The target is Mini-ribonuclease 3 from Eubacteriales: MKEIEMRMFNPALLAYIGDAVYELFIRTYLIGEGCLVAGELHKRAIGFVEAKSQARIVEKIFGLLTNEEKLVVKRGRNTKTSNTPKNAKIIEYKYATGFESLIGYLYLNNQIERLIEILKIIPTLYGMLYNKIQDI

The starting design is a 71-residue minibinder: SEEEEKEFKKLEQVSKAAAKKFNKAVAKVVRSEAKAMGLSPEIQKEIRDSAKEGRKKLLKEFTDMVYEMRQ

Modelled complex:
Amino acid sequence: MKEIEMRMFNPALLAYIGDAVYELFIRTYLIGEGCLVAGELHKRAIGFVEAKSQARIVEKIFGLLTNEEKLVVKRGRNTKTSNTPKNAKIIEYKYATGFESLIGYLYLNNQIERLIEILKIIPTLYGMLYNKIQDI
Amino acid sequence: SEEEEKEFKKLEQVSKAAAKKFNKAVAKVVRSEAKAMGLSPEIQKEIRDSAKEGRKKLLKEFTDMVYEMRQ
Repeated sequence: MKEIEMRMFNPALLAYIGDAVYELFIRTYLIGEGCLVAGELHKRAIGFVEAKSQARIVEKIFGLLTNEEKLVVKRGRNTKTSNTPKNAKIIEYKYATGFESLIGYLYLNNQIERLIEILKIIPTLYGMLYNKIQDI
Repeated sequence: SEEEEKEFKKLEQVSKAAAKKFNKAVAKVVRSEAKAMGLSPEIQKEIRDSAKEGRKKLLKEFTDMVYEMRQ
């Protein structure tokens, strides 16, 4: 059996997988919080999965990543795509791609325990970024 | 309780939809990268099979998380 280096997969394709994994996690988390109305579930999930939030999240967790994981994020941030956002949002899009590439990588590389560890800190981090409870 | 049963049914629907989305996403990535890297059909199958097992682990962990949150 020949080992395949999943890090060498196209980062945009890894991000495609990561998008699916992350969206599943967020929707599951929101159901666990008691969000049982489909429209509300959708609206709340958008806040977590939009590029702005993903970019802020990956920036905050970067120091917790291993060197290998940091390299995956950096490759995803440097991906060139035809889907170029406007203005300053190019940076957010690139960082979001890095975030999703990491998630896709951990999933495809069968690092499920590590993937769960990273995912589980996100709801708390998201609350701190957007609720500002700690500022008051 | 009725509230717990509603939550469980919603989680079940989300899990089924997510599994379908995962299968599509994984199949697309494997097909695209296998072509680019020249992977044999046997290796492509191994990647798909490993991804299916990873999906089972992931869905179990997410379901367990919901039960823990309900405490």

All structures and outcomes described here are computed predictions, and none is measured in an assay.

The first step makes the replacement Glu33→Leu in helix 1 of the starting binder, where glutamate rests against target Phe9 and Leu13 and hydrogen-bonds to the Asn10 backbone. Predicted binding is greatly weakened relative to the template, meaning the best design so far, which changes only when a variant outperforms it. Leucine retains only Phe9, and binder Lys10 and Val29 also lose contacts. Giving up packing and a hydrogen bond with nothing in return may explain the drop.

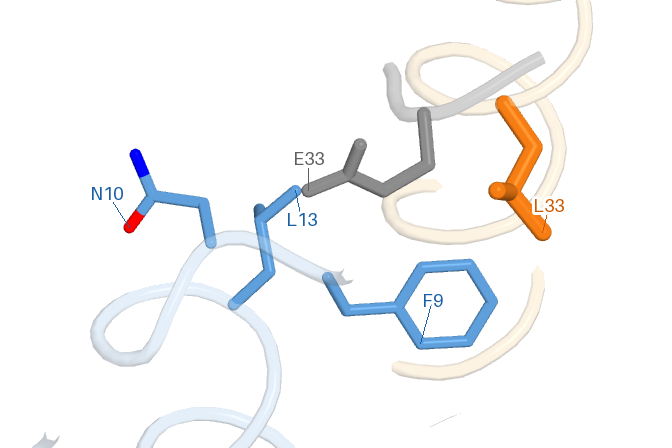
Glu33→Leu, with the old side chain in gray, the new one in orange, and target Phe9, Asn10 and Leu13 in blue. Here and below, any dashes link polar atoms that lie close in one sampled model; the text follows the consensus of the predictions, so the two can differ.

Ala51→Phe + Phe62→Trp alters helix 2. Ala51 meets target Tyr107 through packing and a backbone hydrogen bond, while Phe62 lies against target Leu24, Phe25, Thr28, Ile116 and Leu119. The variant is predicted to perform far worse than the template. No reliable bound arrangement emerges, so crowding by the larger side chains is plausible but cannot be traced to either.

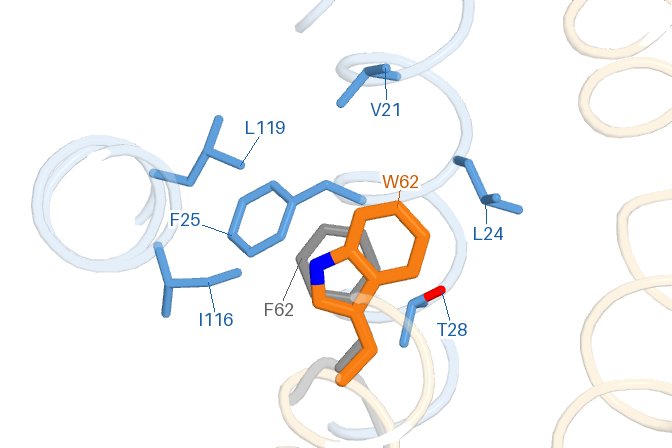
Phe62→Trp among target Val21, Leu24, Phe25, Thr28, Ile116 and Leu119.

Phe62→Ala + Met65→Phe changes the same phenylalanine and a methionine one turn along, which touches target Phe25, Thr28, Tyr29 and Lys120. With both in place, predicted binding falls. Ala62 reaches only target Phe25 and Thr28, and Phe65 only Phe25 and Lys120. The new ring apparently does not make up for the nonpolar coverage lost across the two positions.

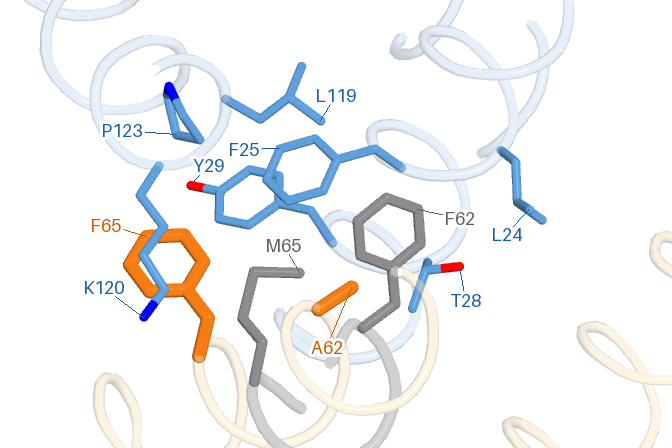
Phe62→Ala + Met65→Phe with target Leu24, Phe25, Thr28, Tyr29, Leu119 and Lys120.

In Leu58→Ile + Phe62→Trp, the phenylalanine changes together with a helix 2 leucine that contacts target Val21, Tyr107, Ile112, Leu115 and Ile116. The prediction amounts to a large setback. The binder cannot be placed with confidence, leaving no new contacts to interpret. Tryptophan is common to both unplaced variants, which suggests that it is too bulky here, although neither variant isolates it.

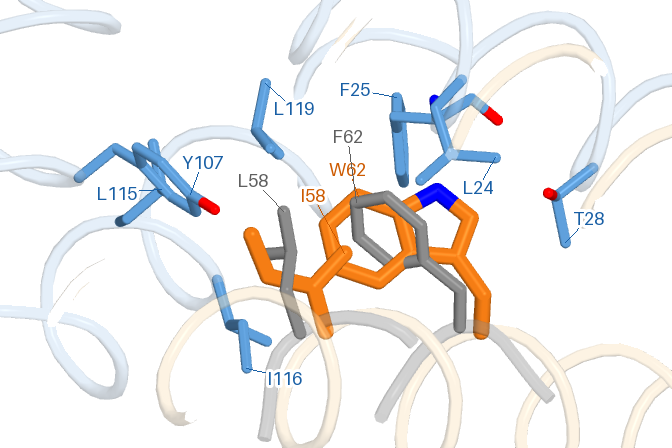
Leu58→Ile + Phe62→Trp with target Leu24, Phe25, Thr28, Tyr107, Leu115, Ile116 and Leu119.

Phe22→Tyr + Ala25→Trp moves to helix 1, where Phe22 sits on target Ala20, Val21 and Leu24, and Ala25 on target Tyr16 and Ile17. In the presence of this pair, modelled binding appears sharply diminished. Tyr22 instead touches and hydrogen-bonds to target Tyr107, Trp25 meets target Ala20, and binder Lys21 loses its salt bridge to target Glu23. The added bulk may shift the helix.

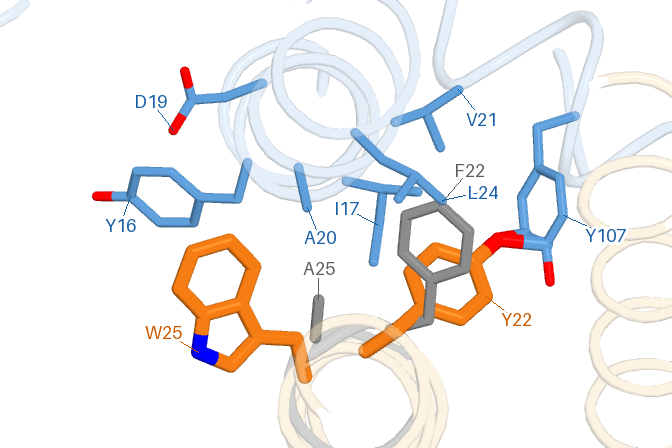
Phe22→Tyr + Ala25→Trp beside target Tyr16, Ile17, Ala20, Val21, Leu24 and Tyr107.

Lys10→Ile + Met65→Val involves both helices. Lys10 lies against target Ile31 and Leu36, and Met65 spans target Phe25, Thr28, Tyr29 and Lys120. Computed binding is much weaker than for the template. Ile10 keeps the lysine's partners, but Val65 only grazes the target, and binder Leu58 and Met69 lose some contacts. Valine's short reach is the likelier cause, though the two effects are not separated.

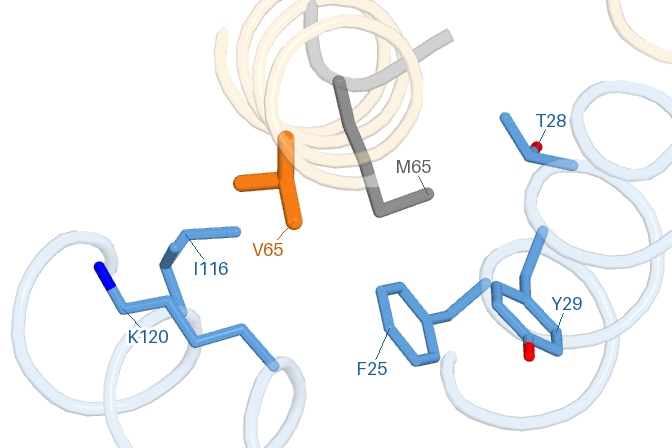
Met65→Val with target Phe25, Thr28, Tyr29, Ile116 and Lys120.

Phe22→Tyr alone adds a hydroxyl to the ring that contacts target Ala20, Val21 and Leu24. Against the target, this variant is expected to perform worse than the template. Tyrosine keeps only Ala20, while binder Leu58 and Leu59 lose target Val21 and Leu24, respectively. A longer side chain with a polar tip probably fits this nonpolar patch poorly.

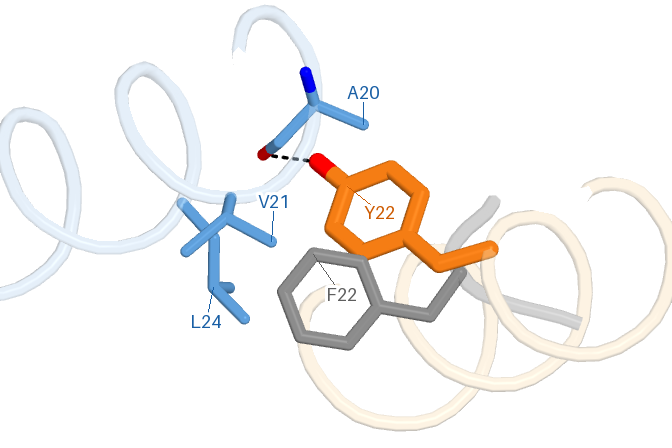
Phe22→Tyr next to target Ala20, Val21 and Leu24.

Lys28→Tyr + Leu58→Ser replaces a helix 1 lysine resting on target Tyr16 and the leucine seated among target Val21, Tyr107, Ile112, Leu115 and Ile116. With these replacements, predicted binding falls steeply. There is no dependable model of the complex. A small polar serine would be ill suited to such hydrophobic surroundings, but the tyrosine may also contribute.

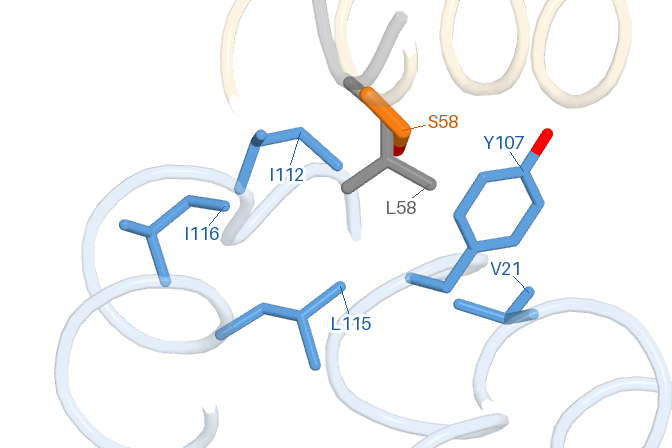
Leu58→Ser among target Val21, Tyr107, Ile112, Leu115 and Ile116.

Lys57→Ser + Glu61→Val replaces charged helix 2 residues that lean on target Ile112 and Ile116, respectively. Overall, the computed result is a major setback. Both contacts persist, but binder Lys10, Ala18 and Lys21 lose packing, while Val29 and Ser50 gain interactions. The local contacts do not explain the size of the decline.

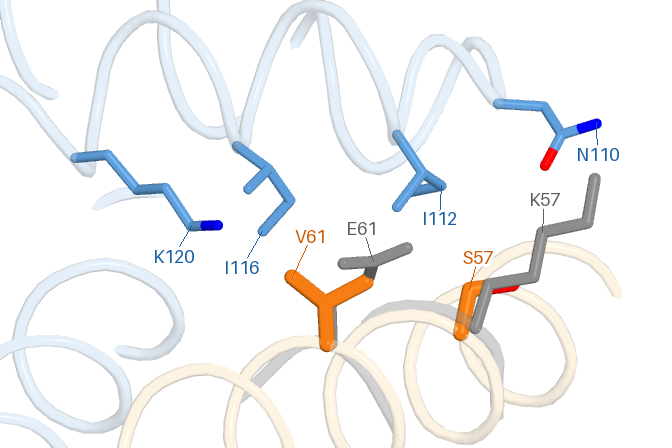
Lys57→Ser + Glu61→Val with target Asn110, Ile112, Ile116 and Lys120.

Phe22→Leu returns to the helix 1 ring lying on target Ala20, Val21 and Leu24. With leucine present, modelled binding appears enhanced, and this variant becomes the template. Leu22 contacts only target Val21, so added contacts do not account for the gain. Taken with the tyrosine result, this suggests that a smaller nonpolar side chain is easier to accommodate here.

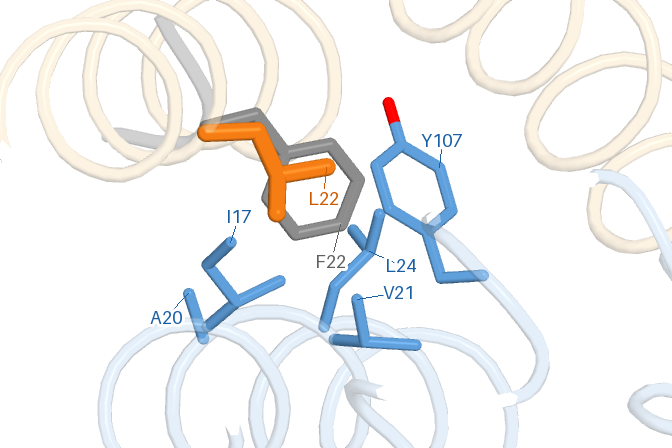
Phe22→Leu beside target Ile17, Ala20, Val21, Leu24 and Tyr107.

Ser50→Ala removes a hydroxyl from a helix 2 residue that only brushes target Lys2 and Asn110. Predicted binding is essentially unchanged relative to the template, which keeps serine. Alanine makes just a marginal contact with Asn110, consistent with a peripheral position that contributes little in either form.

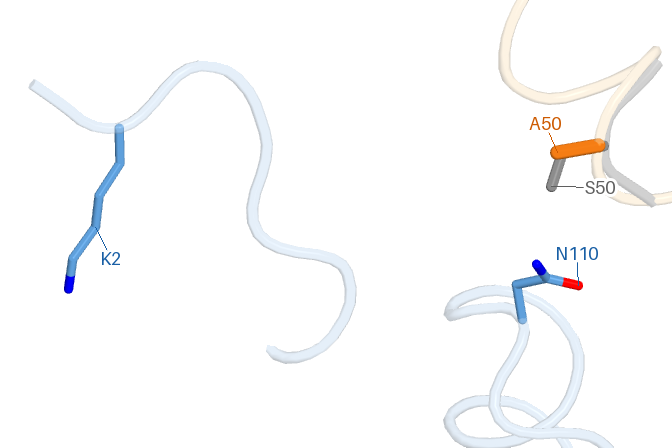
Ser50→Ala near target Lys2 and Asn110.

Leu22→Phe + Glu33→Ala changes the leucine touching target Val21 and the glutamate engaging target Phe9, Asn10 and Leu13. The variant is computed to perform far worse than the template. Phe22 resumes its earlier contacts, whereas Ala33 keeps only target Phe9 and forms no hydrogen bond. Undoing the favorable leucine probably costs something, and the lost glutamate interactions may add to it.

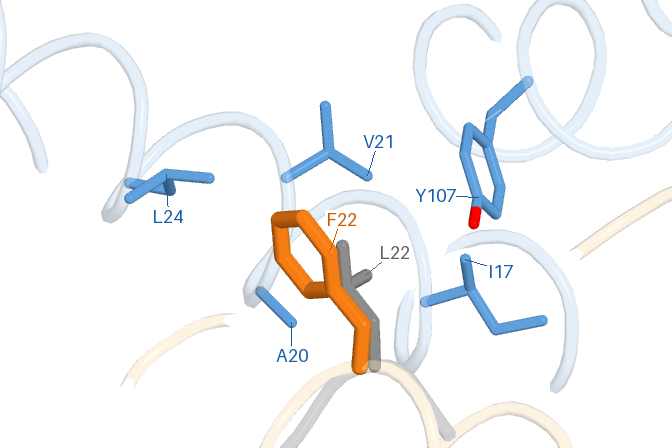
Leu22→Phe with target Ile17, Ala20, Val21, Leu24 and Tyr107.

Ser15→Gln + Glu33→Leu pairs two helix 1 positions: the serine has no consistent target contact, and the glutamate meets target Phe9, Asn10 and Leu13. With both in place, predicted binding rises, and both join Leu22 in the template. Gln15 lies against target Leu24 and hydrogen-bonds to Thr28, while Leu33 holds target Phe9 and Leu13 without the bond to Asn10. Since Glu33→Leu alone fares badly in the starting design, glutamine may supply the gain, but position 22 also differs between these steps, so the credit remains uncertain.

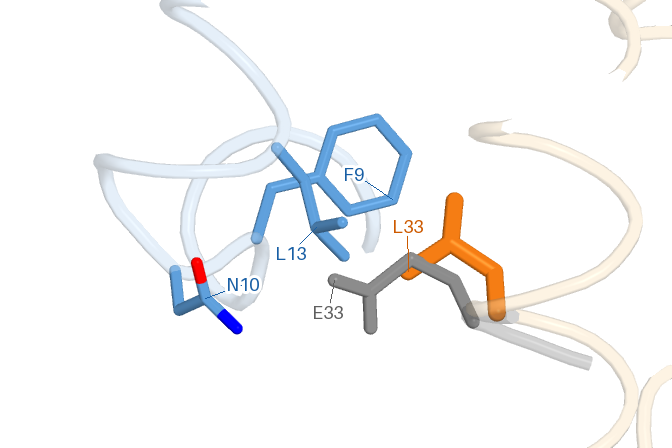
Glu33→Leu beside target Phe9, Asn10 and Leu13.

Val14→Asp puts a carboxylate on helix 1 where valine contacts target Arg27, Ile31 and Leu41. In sum, a large setback is predicted. Aspartate forms a salt bridge with Arg27 and keeps Ile31 but loses Leu41, and binder Lys10 and Gln15 also lose packing. The ion pair probably cannot repay the cost of drawing a charge out of water beside nonpolar residues.

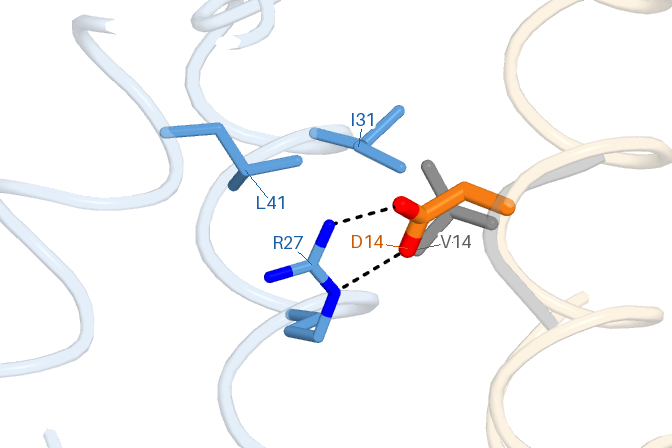
Val14→Asp with target Arg27, Ile31 and Leu41.

Glu7→Lys reverses a charge early in helix 1, where glutamate touches Leu36 in a target loop. In its presence, modelled binding appears unaffected, and the template stays as it is. Lysine adds contacts with target Ile31 and Gly32, including a hydrogen bond to the Gly32 backbone, but binder Gln15 disengages from target Leu24 and Thr28. The gains and losses may cancel.

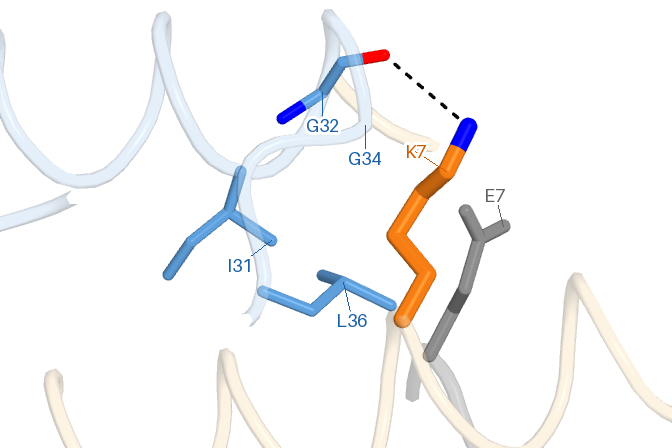
Glu7→Lys near target Ile31, Gly32, Gly34 and Leu36.

Phe62→Ile replaces the helix 2 ring that, in this template, covers target Leu24, Phe25, Thr28 and Leu119. Expected binding is about the same as for the template, so phenylalanine is retained. Isoleucine keeps all of these but Leu119, although binder Leu58 and Met65 shed some contacts. A medium-sized hydrophobic side chain thus seems sufficient, even without an aromatic ring.

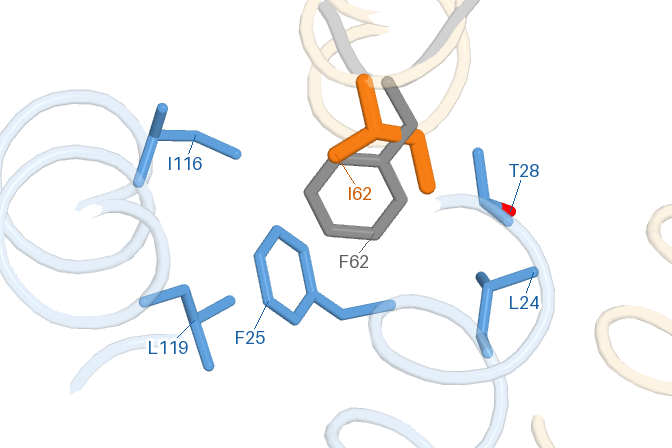
Phe62→Ile among target Leu24, Phe25, Thr28, Ile116 and Leu119.

Gly54→Leu + Met69→Arg changes a helix 2 glycine that skims target Tyr107 and Ile112, and a methionine resting on target Tyr29, Gly32 and Glu33. Against the target, the variant is predicted to do much worse than the template. Leu54 contacts target Tyr107, Leu108, Asn110 and Ile112, yet binder Leu58 loses target Leu115 and Ile116. Arg69 makes only a hydrogen bond to the target's Gly32 backbone. Either wedging by leucine or the loss of methionine's packing could be responsible.

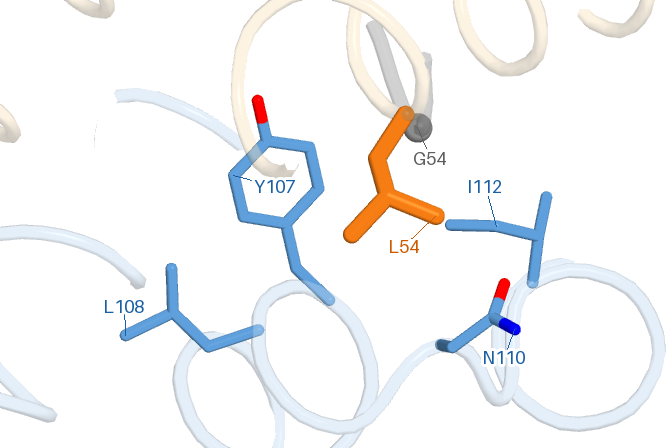
Gly54→Leu with target Tyr107, Leu108, Asn110 and Ile112.

Glu7→Ile + Ala18→Gly alters helix 1 residues that touch target Leu36 and Leu24, respectively. With the pair in place, computed binding rises, and both are carried forward. Ile7 reaches target Ile31 as well as Leu36, while Gly18 scarcely meets target Leu24. Binder Arg70 gains a hydrogen bond to the target's Gly32 backbone, and Gln15 loses its contacts. Better nonpolar packing at position 7 or extra room at position 18 could explain the result, but neither is tested alone.

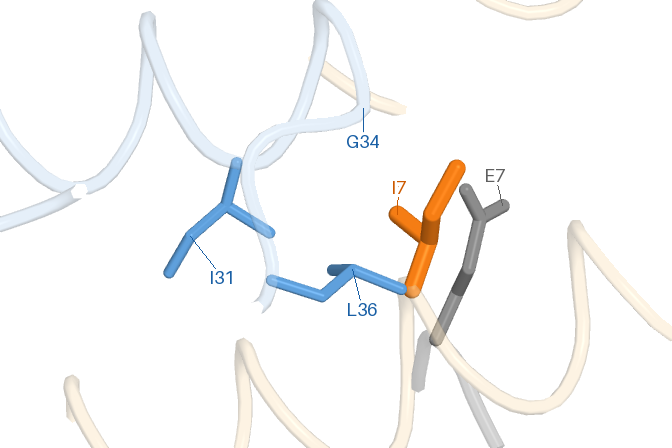
Glu7→Ile beside target Ile31, Gly34 and Leu36.

The best design carries Glu7→Ile + Ser15→Gln + Ala18→Gly + Phe22→Leu + Glu33→Leu. It is predicted to bind far better than the starting design, and its interface is modelled with confidence. Its sequence is: SEEEEKIFKKLEQVQKAGAKKLNKAVAKVVRSLAKAMGLSPEIQKEIRDSAKEGRKKLLKEFTDMVYEMRQ

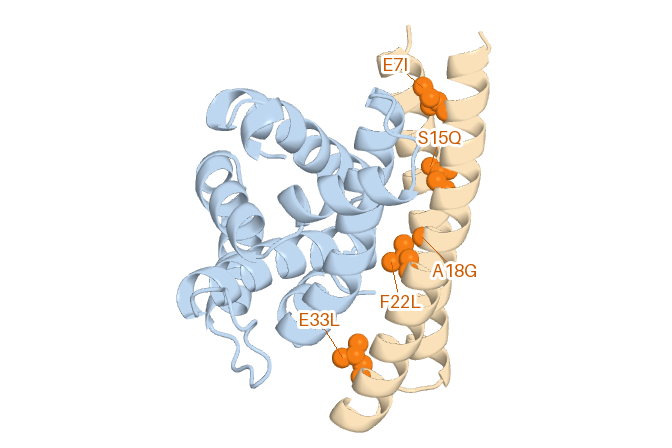
The whole final complex, with the target in pale blue, the binder in pale orange, and side chains that differ from the start as orange spheres.

For this target, the predictions favor two helices presenting a largely nonpolar face with closely matched side-chain sizes. On helix 2, they favor leucine at 58 against target Val21, Tyr107, Leu115 and Ile116, and phenylalanine or isoleucine at 62 against target Leu24, Phe25 and Thr28. Long, flexible methionines at 65 and 69 extend this face around target Tyr29. On helix 1, leucine is preferred to phenylalanine or tyrosine at 22, and Ile7 and Val14 provide nonpolar cover around target Ile31. Binder Ala25, Val29 and Leu33 continue the packing across target Ile17, Leu13 and Phe9, although Leu33, like Ile7, Gln15 and Gly18, is favored only as part of a pair. Polar support comes from salt bridges linking binder Lys21 to target Asp19 and Glu23, and binder Glu68 to target Lys120.

The predictions argue against aspartate at binder position 14 and tyrosine at 22. On the less certain evidence of paired replacements, they also discourage tryptophan at 62, bulky residues at 25, 51 and 54, small ones at 58, 62 and 65, arginine at 69, and removing the charges at 57 and 61 together. A new hydrogen bond or salt bridge is not expected to help much if it comes at the expense of the surrounding hydrophobic packing.